The starting design was an antibody Fv, one heavy and one light variable domain, posed against an ArsR/SmtB family transcription factor from *Bacillus cereus*. Proteins of this family are bacterial gene regulators, many of which respond to metal ions. All structures and outcomes on this page were computed; none was measured in the lab. Residues are numbered sequentially along each chain.

Target sequence: MSNWYILGLLGNSTRLSIVCKLITYGSLSVSDLSKQTRITEDLIVQHLRKLAFGNIVISERIGKRLHFKIKDNKSIEIIKVLGLLN

Starting design, heavy then light chain: VH: EVQLVESGGGLVQPGGSLRLSCAASGFTISEKPIHWVRQAPGKGLEWVAAINVRADVTYYADSVKGRFTISADTSKNTAYLQMNSLRAEDTAVYYCSRDGSSPHFGVWGQGTLVTVSS VL: DIQMTQSPSSLSASVGDRVTITCRASQDTNDLVAWYQQKPGKAPKLLIYSADTLESGVPSRFSGSRSGTDFTLTISSLQPEDFATYYCQQTFDLPTTFGQGTKVEIK

Predicted structure:
Amino acid sequence: MSNWYILGLLGNSTRLSIVCKLITYGSLSVSDLSKQTRITEDLIVQHLRKLAFGNIVISERIGKRLHFKIKDNKSIEIIKVLGLLN
Amino acid sequence: EVQLVESGGGLVQPGGSLRLSCAASGFTISEKPIHWVRQAPGKGLEWVAAINVRADVTYYADSVKGRFTISADTSKNTAYLQMNSLRAEDTAVYYCSRDGSSPHFGVWGQGTLVTVSS
Amino acid sequence: DIQMTQSPSSLSASVGDRVTITCRASQDTNDLVAWYQQKPGKAPKLLIYSADTLESGVPSRFSGSRSGTDFTLTISSLQPEDFATYYCQQTFDLPTTFGQGTKVEIK
Repeated sequence: MSNWYILGLLGNSTRLSIVCKLITYGSLSVSDLSKQTRITEDLIVQHLRKLAFGNIVISERIGKRLHFKIKDNKSIEIIKVLGLLN
Repeated sequence: EVQLVESGGGLVQPGGSLRLSCAASGFTISEKPIHWVRQAPGKGLEWVAAINVRADVTYYADSVKGRFTISADTSKNTAYLQMNSLRAEDTAVYYCSRDGSSPHFGVWGQGTLVTVSS
Repeated sequence: DIQMTQSPSSLSASVGDRVTITCRASQDTNDLVAWYQQKPGKAPKLLIYSADTLESGVPSRFSGSRSGTDFTLTISSLQPEDFATYYCQQTFDLPTTFGQGTKVEIK
């Protein structure tokens, strides 16, 4: 995945919010992300699919629920450089 | 079984330093953020610091920022809290804890007592 | 930062009593509030998470609820082992913050 495409994916306020929460808490379900970001589950799912296609996040099953975590280390470093985790 | 065990507490003078350890078993410390929470004698709970080991990201309460450093050694599956410039108000039992399946502290260690006294 | 204001700070009750403990968040936390029980010399024990979800192995006499920014822990019929200090915690934002605690004592 090109750096251009990754920057485009991170250039959205909803996707940034999701990525920041996943970095802070390690992994989260759709329900937890919705609660943490105050964004509807439907929108969370839509944005997670874009992030997953771009290999920024990956899913894993924990118990009955699907959880998401950050896969792409470059995305983590971009968020840290921008000071978005404070 | 998932466990956390703290160690390294003791008596230290104001201005001194101490390093606490949080040994994890039953999971890898890169899987979930690790937190330190303290409790002064007869008082409530206060969050101190957190580390996401995989992301290499740390977070600190304002009361300890600049004085405390949270870190981890994945080869030992252990998190640390380096406490410098200790003050009397840092006297507490220090717990390490881990998030569960949701953001909440489902796993706690037994605690280690730090006493900062002249 | 989000403050959690817990009340009462203490209460006296008898075995079999219904006990209600309240926390108010200074800002919206959604449902992301947990409740802990702590006995002297022990680490806190998680009872409730996400406002109303019972942790595995916790007796059904414990329940949680939310109304806006007000969160409630209820013990429907107090048992001898329930005499302890209880804490709420918001898990919405860092720094994660706790209520000051409610000590439940034998009457």

In the starting model, the antibody sat across a mostly helical face of the target, with a strand and loop edge at one side. The heavy chain's second CDR loop ran over the target's I23, T24, I70, K71, I76, K80 and L85. There, heavy N52 and R54 used their side chains to hydrogen-bond to target backbone, heavy V57 covered greasy side chains, and heavy Y59 both packed on and hydrogen-bonded to T24. Heavy P33 and P103 lay against the target's Y25. The light chain covered a basic and polar patch: light D28 paired with the target's R38, light N30, D31 and L32 sat on K35, and light F92 rested on Q36 and R38.

The first variant carried heavy Y59I, in CDR-H2. It was predicted to be very harmful, and the parent stayed as it was. In the parent, the tyrosine packed on the target's T24 and hydrogen-bonded to it. The variant's complex was not modelled with confidence, so its new contacts can't be read. Isoleucine is greasy but has no hydroxyl, so losing the polar half of that contact probably mattered.

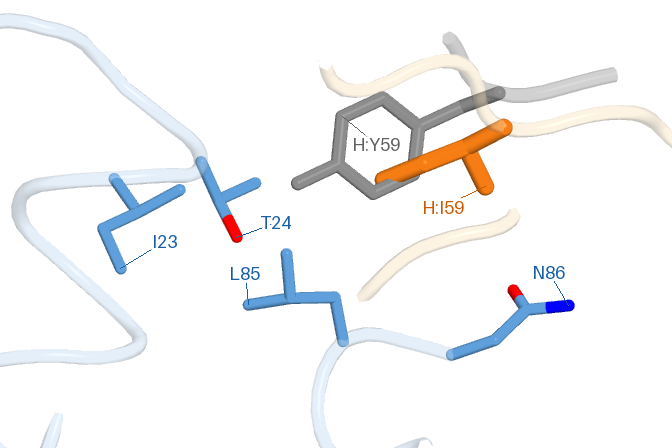
Heavy Y59I, with the old side chain gray, the new one orange and the target's I23, T24, L85 and N86 blue. These views use one predicted model apiece and draw its polar contacts as dashes; a bond that most other predictions lack is treated as absent in the text.

The next variant combined heavy V57E in CDR-H2 with light F92Y and light D93S in CDR-L3. It ranked far lower than the parent and was dropped. Heavy V57 had packed on the target's I23, K80 and L85, while light F92 lay on Q36 and R38 and light D93 only grazed K21 and Y25. No trustworthy placement came back for the variant. A charged glutamate suits the greasy I23 and L85 poorly, which may have contributed, but this variant alone couldn't separate the three mutations.

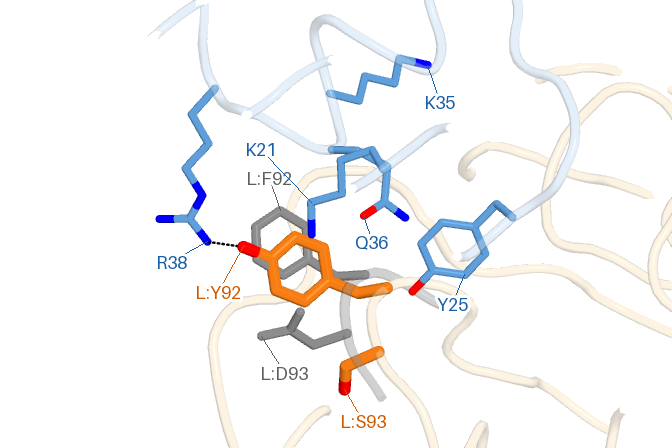
Light F92Y and D93S beside the target's K21, Y25, K35, Q36 and R38.

Light D28Q, in CDR-L1, was tried alone. It was predicted to weaken binding severely, so the parent was kept. Light D28 had formed a salt bridge with the target's R38, along with a hydrogen bond from its own backbone to the same residue. Glutamine is polar but uncharged, so it can't replace the salt bridge. That loss is the likeliest reason, although the variant's pose was too uncertain to confirm it.

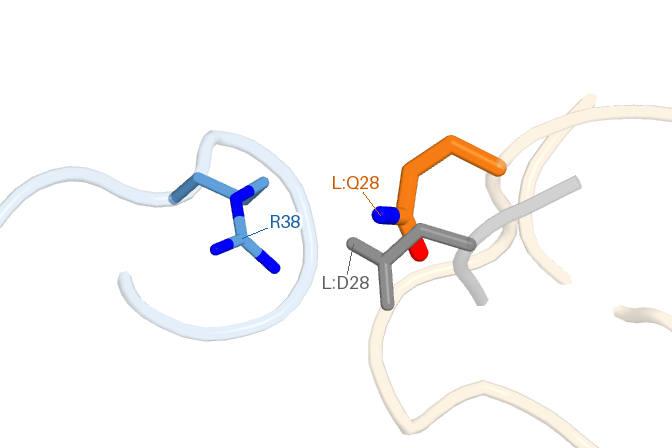
Light D28Q and the target's R38.

Another variant joined heavy S101T and P103N, both in CDR-H3, to light D28W. It was expected to hurt binding badly, and none of the three was carried forward. In the parent, heavy S101 made a backbone hydrogen bond to the target's H67, and heavy P103 packed on Y25, L28 and D32. The model gave no dependable position for the replacements. Tryptophan, like glutamine, has no negative charge to offer R38, so light D28W could plausibly account for much of the drop. The two heavy mutations were not isolated.

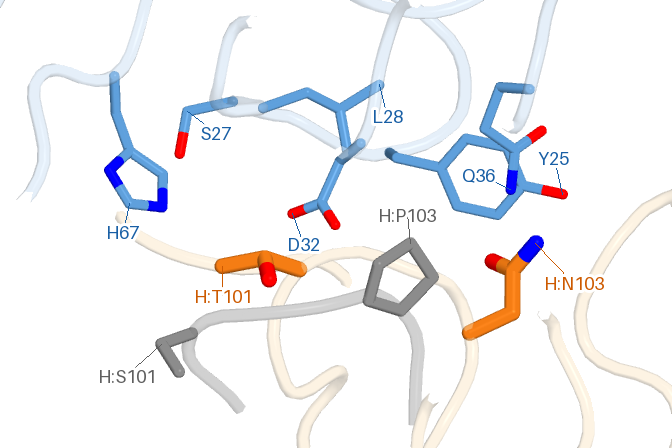
Heavy P103N and S101T, laid onto the earlier design's pose, near the target's Y25, S27, L28, D32, Q36 and H67.

Light T29I changed the residue next to light D28. It was predicted to be helpful, and the mutation became part of the parent. The contacts don't explain why: the threonine had no lasting contact with the target, and the isoleucine came only marginally near R38. The neighboring salt bridge between light D28 and R38 remained in place.

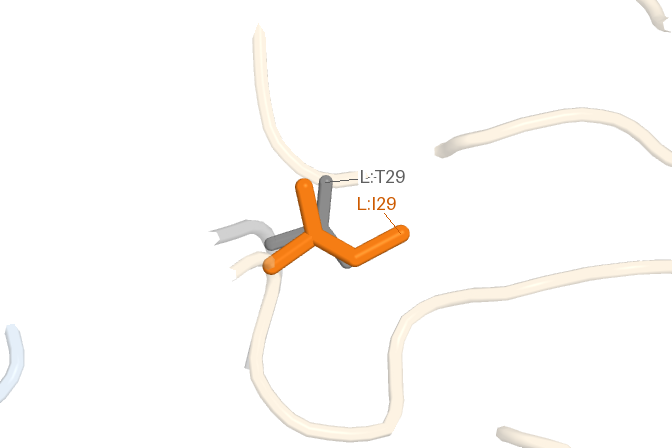
Light T29I, at a position with no target residue close enough to be drawn.

The following variant held heavy R54Y and A55E in CDR-H2 and light S50T in CDR-L2. It was predicted to bind far more weakly than the parent, which was retained. Heavy R54 had reached the backbone of the target's I70 and K71 through its side chain. Heavy A55 had packed on I76 and made a backbone hydrogen bond to K80, while light S50 had little to do with K35. The variant's interface could not be modelled reliably. Tyrosine lacks arginine's positive charge and glutamate is bulkier and charged where alanine was small, so either heavy mutation might have disturbed this edge. The result doesn't say which did.

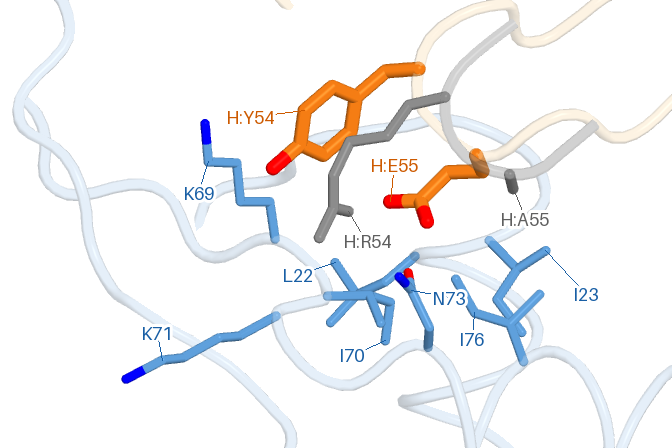
Heavy A55E and R54Y around the target's L22, I23, K69, I70, K71, N73 and I76.

Three light-chain mutations came next: N30Y and L32I in CDR-L1, with S50A in CDR-L2. Together they were predicted to be harmless but no improvement, so the parent went on without them. Light Y30 kept the packing on the target's K35 and extended it to R38, and light I32 still covered K35 and Q36. Light D31, however, no longer packed on K35. The gains and losses may simply have balanced, with one greasy side chain standing in for another at position 32.

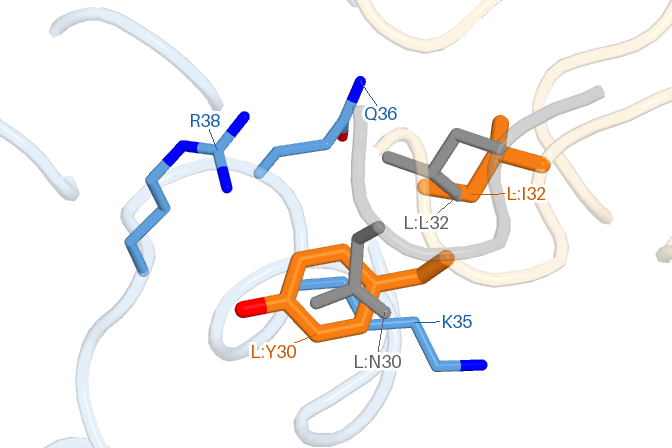
Light L32I and N30Y over the target's K35, Q36 and R38.

A variant with heavy V57I in CDR-H2, heavy D99L in CDR-H3 and light F92Y in CDR-L3 was then modelled. It ranked higher than the parent, and all three mutations were carried forward. Heavy L99 now packed on the target's Y25, which the aspartate had merely brushed. Light Y92 kept its place on Q36 and added a hydrogen bond to R38. Heavy I57 still packed on L85, though its contacts with I23 and K80 fell away. A greasy residue against an aromatic ring and a hydroxyl near an arginine both make chemical sense, but the share owed to each mutation is unknown.

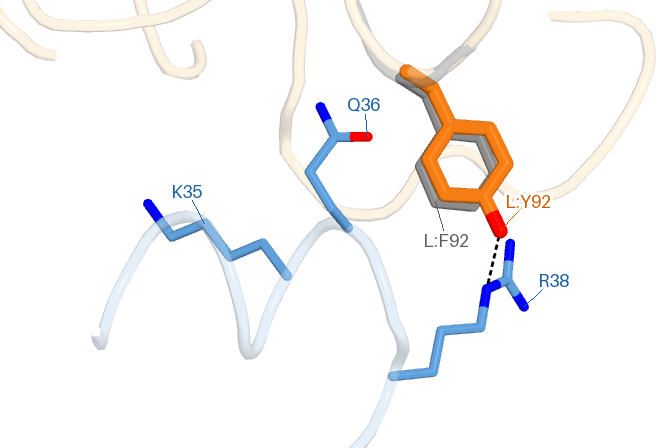
Light F92Y next to the target's K35, Q36 and R38.

Light D93S returned, this time alone and on the updated parent. It was predicted to strengthen binding, and it was kept. The aspartate had been at the fringe of the target's K21 and Y25; the serine stayed near Y25 only. Heavy I57 also packed on K80 in the new model. Giving up a negative charge near a lysine would not obviously help, so the direct contacts leave this gain unexplained. With light F92Y and D93S both now present in a better-ranked design, heavy V57E became the likeliest culprit in the earlier combination, though the background had changed.

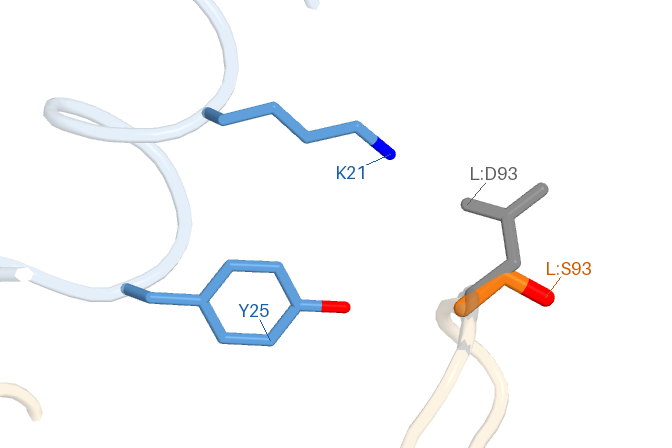
Light D93S near the target's K21 and Y25.

Heavy D56E lengthened an acidic side chain in CDR-H2. It was predicted to make practically no difference, and the parent was left unchanged. Both the aspartate and the glutamate made only slight contact with the target's K80. Since the charge was the same and the contact stayed marginal, a flat result is reasonable.

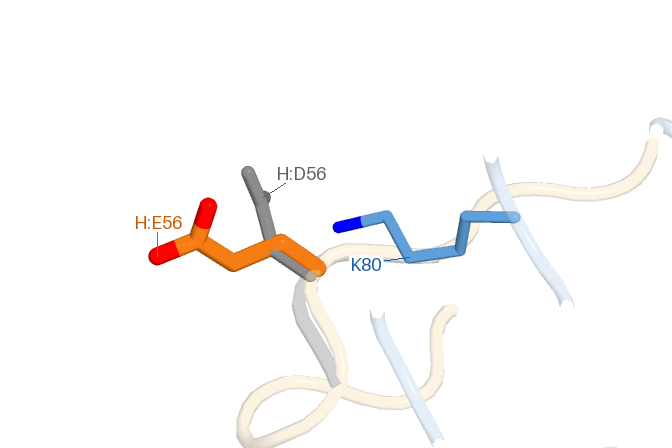
Heavy D56E and the target's K80.

Heavy Y59L, light D31L and light Y92F were tested together. The variant was predicted to bind more weakly, and the parent remained in place. Heavy L59 lost the hydrogen bond and packing on the target's T24, light L31 lost the salt bridge and packing on K35, and light F92 no longer hydrogen-bonded to R38, although it packed there. Heavy R54 also gave up its hydrogen bonds to the K71 backbone and to N73, and now lay near the like-charged K69. Trading polar or charged groups for greasy ones probably cost binding overall, without showing which swap cost most.

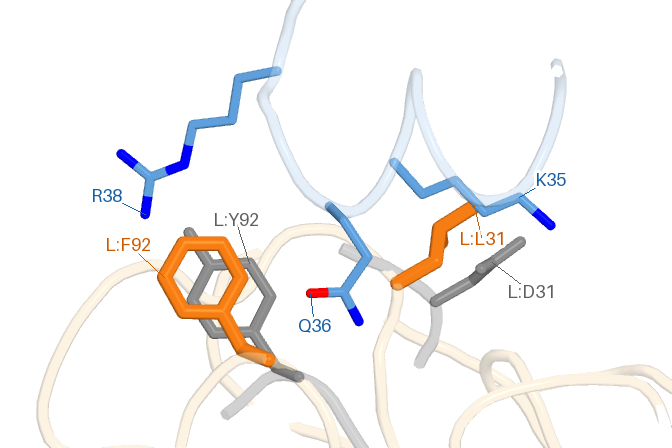
Light Y92F and D31L with the target's K35, Q36 and R38.

Heavy N52W placed a large aromatic side chain in CDR-H2. It was predicted to be strongly harmful, so asparagine was retained. The asparagine's side chain had hydrogen-bonded to the backbone of the target's I23. Tryptophan instead packed on I23 and G26, and heavy Y59 lost its hydrogen bond to T24. The added greasy contact apparently didn't repay the lost polar ones, and the bulk of the new side chain may have disturbed its surroundings.

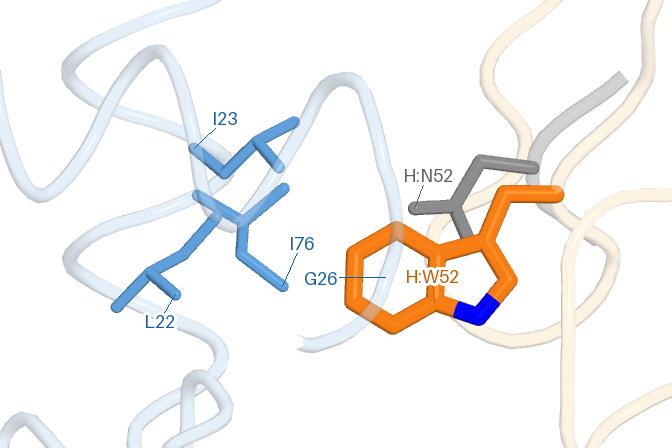
Heavy N52W around the target's L22, I23, G26 and I76.

Heavy P33T, in CDR-H1, was the sole mutation in the next variant. It ranked lower than the parent, which kept its proline. Heavy P33 had packed on the target's Y25 and G26; threonine held on to Y25 but not G26. Heavy R54 lost its hydrogen bond to the K71 backbone as well, while light Y92 gained packing on R38. The more polar threonine seems a poorer cover for this spot.

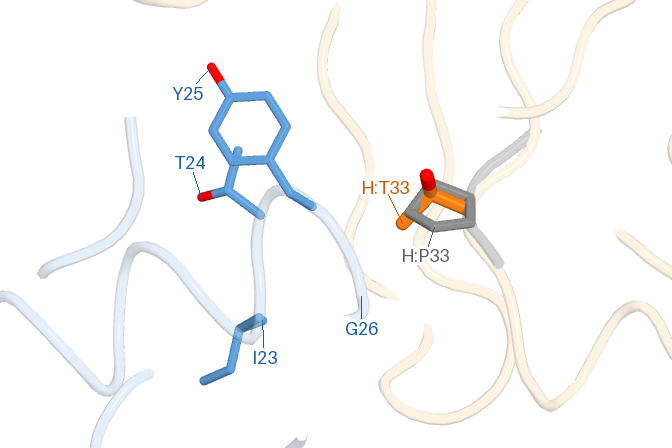
Heavy P33T by the target's I23, T24, Y25 and G26.

Heavy S101N altered the CDR-H3 residue facing the target's H67. Its predicted effect was neutral, and it was not adopted. The serine's backbone hydrogen bond to H67 disappeared, leaving asparagine with only light touches on D32, I62 and H67. Losing that bond had no visible price in the ranking, so it was probably not a main support of the interface.

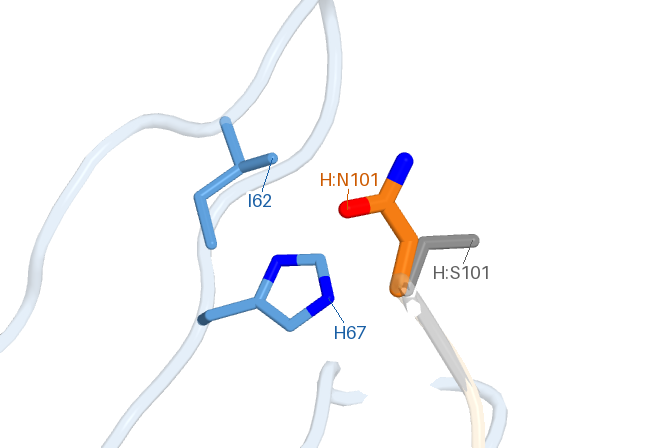
Heavy S101N near the target's I62 and H67.

The next variant brought together heavy A55Q, light T91L and light S93I. It was expected to hurt binding greatly, and the parent was preserved. On paper, several contacts grew: heavy Q55 packed on the target's I70 and I76 and hydrogen-bonded to N73, and light L91 made backbone hydrogen bonds to Y25 and Q36. But heavy R54 lost its bonds to the K71 backbone and to N73 and came close to the like-charged K69, and heavy Y59 stopped packing on T24. The bulkier residue at heavy 55 may have displaced heavy R54, though the two light-chain mutations could share the blame.

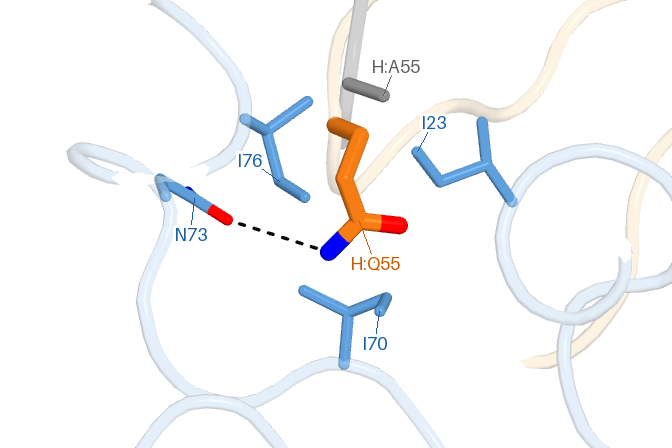
Heavy A55Q among the target's I23, I70, N73 and I76.

Heavy S101H and P103K were then combined with light Y92L. This variant was predicted to be much worse, and the parent held. Heavy H101 kept the backbone hydrogen bond to the target's H67 and packed on it, and heavy K103 gained a hydrogen bond to Q36. Against that, heavy S102 lost its hydrogen bond to D32, and light L92 could no longer hydrogen-bond to R38. Leucine has no hydroxyl to replace tyrosine's, a plausible part of the loss, but the mutations can't be told apart.

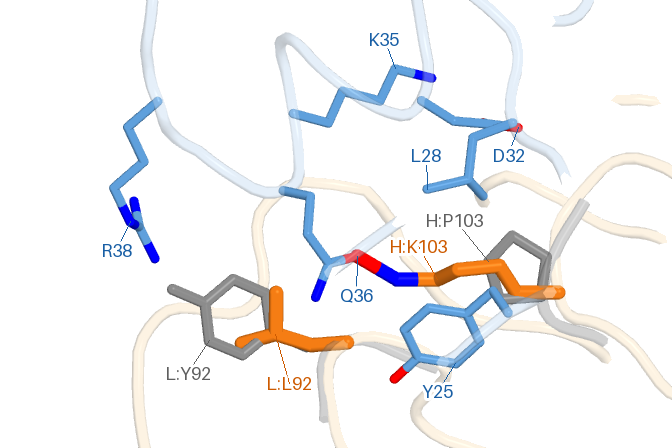
Heavy P103K and light Y92L by the target's Y25, L28, D32, K35, Q36 and R38.

Heavy D56M revisited the CDR-H2 aspartate with an uncharged side chain. The variant was predicted to perform on a par with the parent, and the aspartate stayed. Methionine touched the target's K80 as faintly as the aspartate had. The negative charge therefore seems to have contributed little here, despite the lysine nearby.

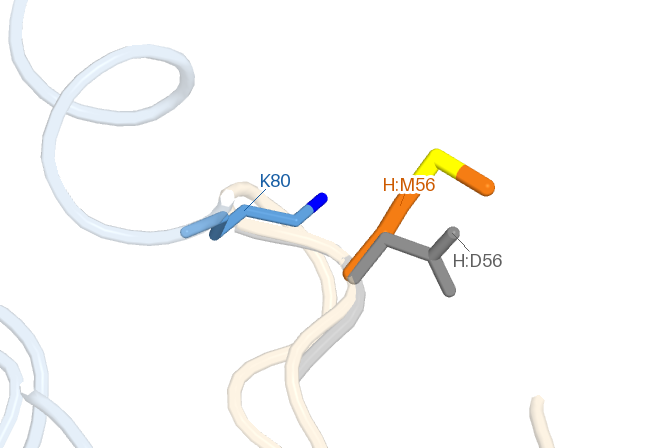
Heavy D56M and the target's K80.

The best design overall was the parent left after that variant. It carried light T29I, heavy V57I, heavy D99L, light F92Y and light D93S, and it was predicted to bind far more tightly than the starting design.

Final design, heavy then light chain: VH: EVQLVESGGGLVQPGGSLRLSCAASGFTISEKPIHWVRQAPGKGLEWVAAINVRADITYYADSVKGRFTISADTSKNTAYLQMNSLRAEDTAVYYCSRLGSSPHFGVWGQGTLVTVSS VL: DIQMTQSPSSLSASVGDRVTITCRASQDINDLVAWYQQKPGKAPKLLIYSADTLESGVPSRFSGSRSGTDFTLTISSLQPEDFATYYCQQTYSLPTTFGQGTKVEIK

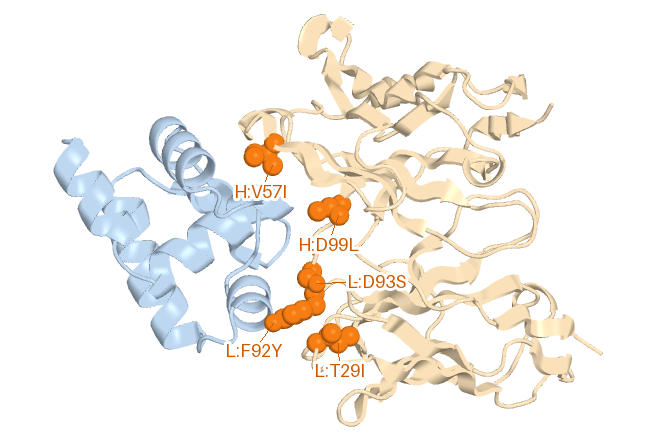
The whole final complex, with the target pale blue, the binder pale orange and the side chains that differ from the start as orange spheres.

For this target, the predictions favor a binder that pairs specific polar contacts with modest greasy cover. The clearest case is light 28, where an acid facing the target's R38 was favored: glutamine alone was predicted to be very harmful, and tryptophan fared no better in a combination. At heavy 59, tyrosine was favored for its joint packing and hydrogen bond on T24; isoleucine failed alone, and leucine was part of a weaker variant. At heavy 52, a small polar side chain able to reach the I23 backbone was preferred to a bulky aromatic one, and at heavy 33, proline was preferred to threonine beside Y25 and G26.

Other positions carry more doubt. Heavy 57 appears to want a greasy side chain near K80 and L85, and heavy 99 a greasy one against Y25, but both gains arrived in company. Light 92 seems best as tyrosine, which can lie along the Q36 and R38 patch and hydrogen-bond to R38. Arginine at heavy 54 and a small residue at heavy 55 look worth keeping, since every variant that changed them ranked far lower, though always with other mutations present. Light 31 probably benefits from an acid facing K35, again without an isolated test.

Some positions looked tolerant. Heavy 56 accepted glutamate or methionine, and heavy 101 accepted asparagine, with little predicted change. Light T29I and D93S were each favored on their own, but their contacts don't show why, so they are better taken as observations than as rules. What the predictions most advise against is removing the charge that meets R38, losing the polar contacts at T24 and the I23 backbone, or counting new contacts as a gain without checking which old ones they displaced.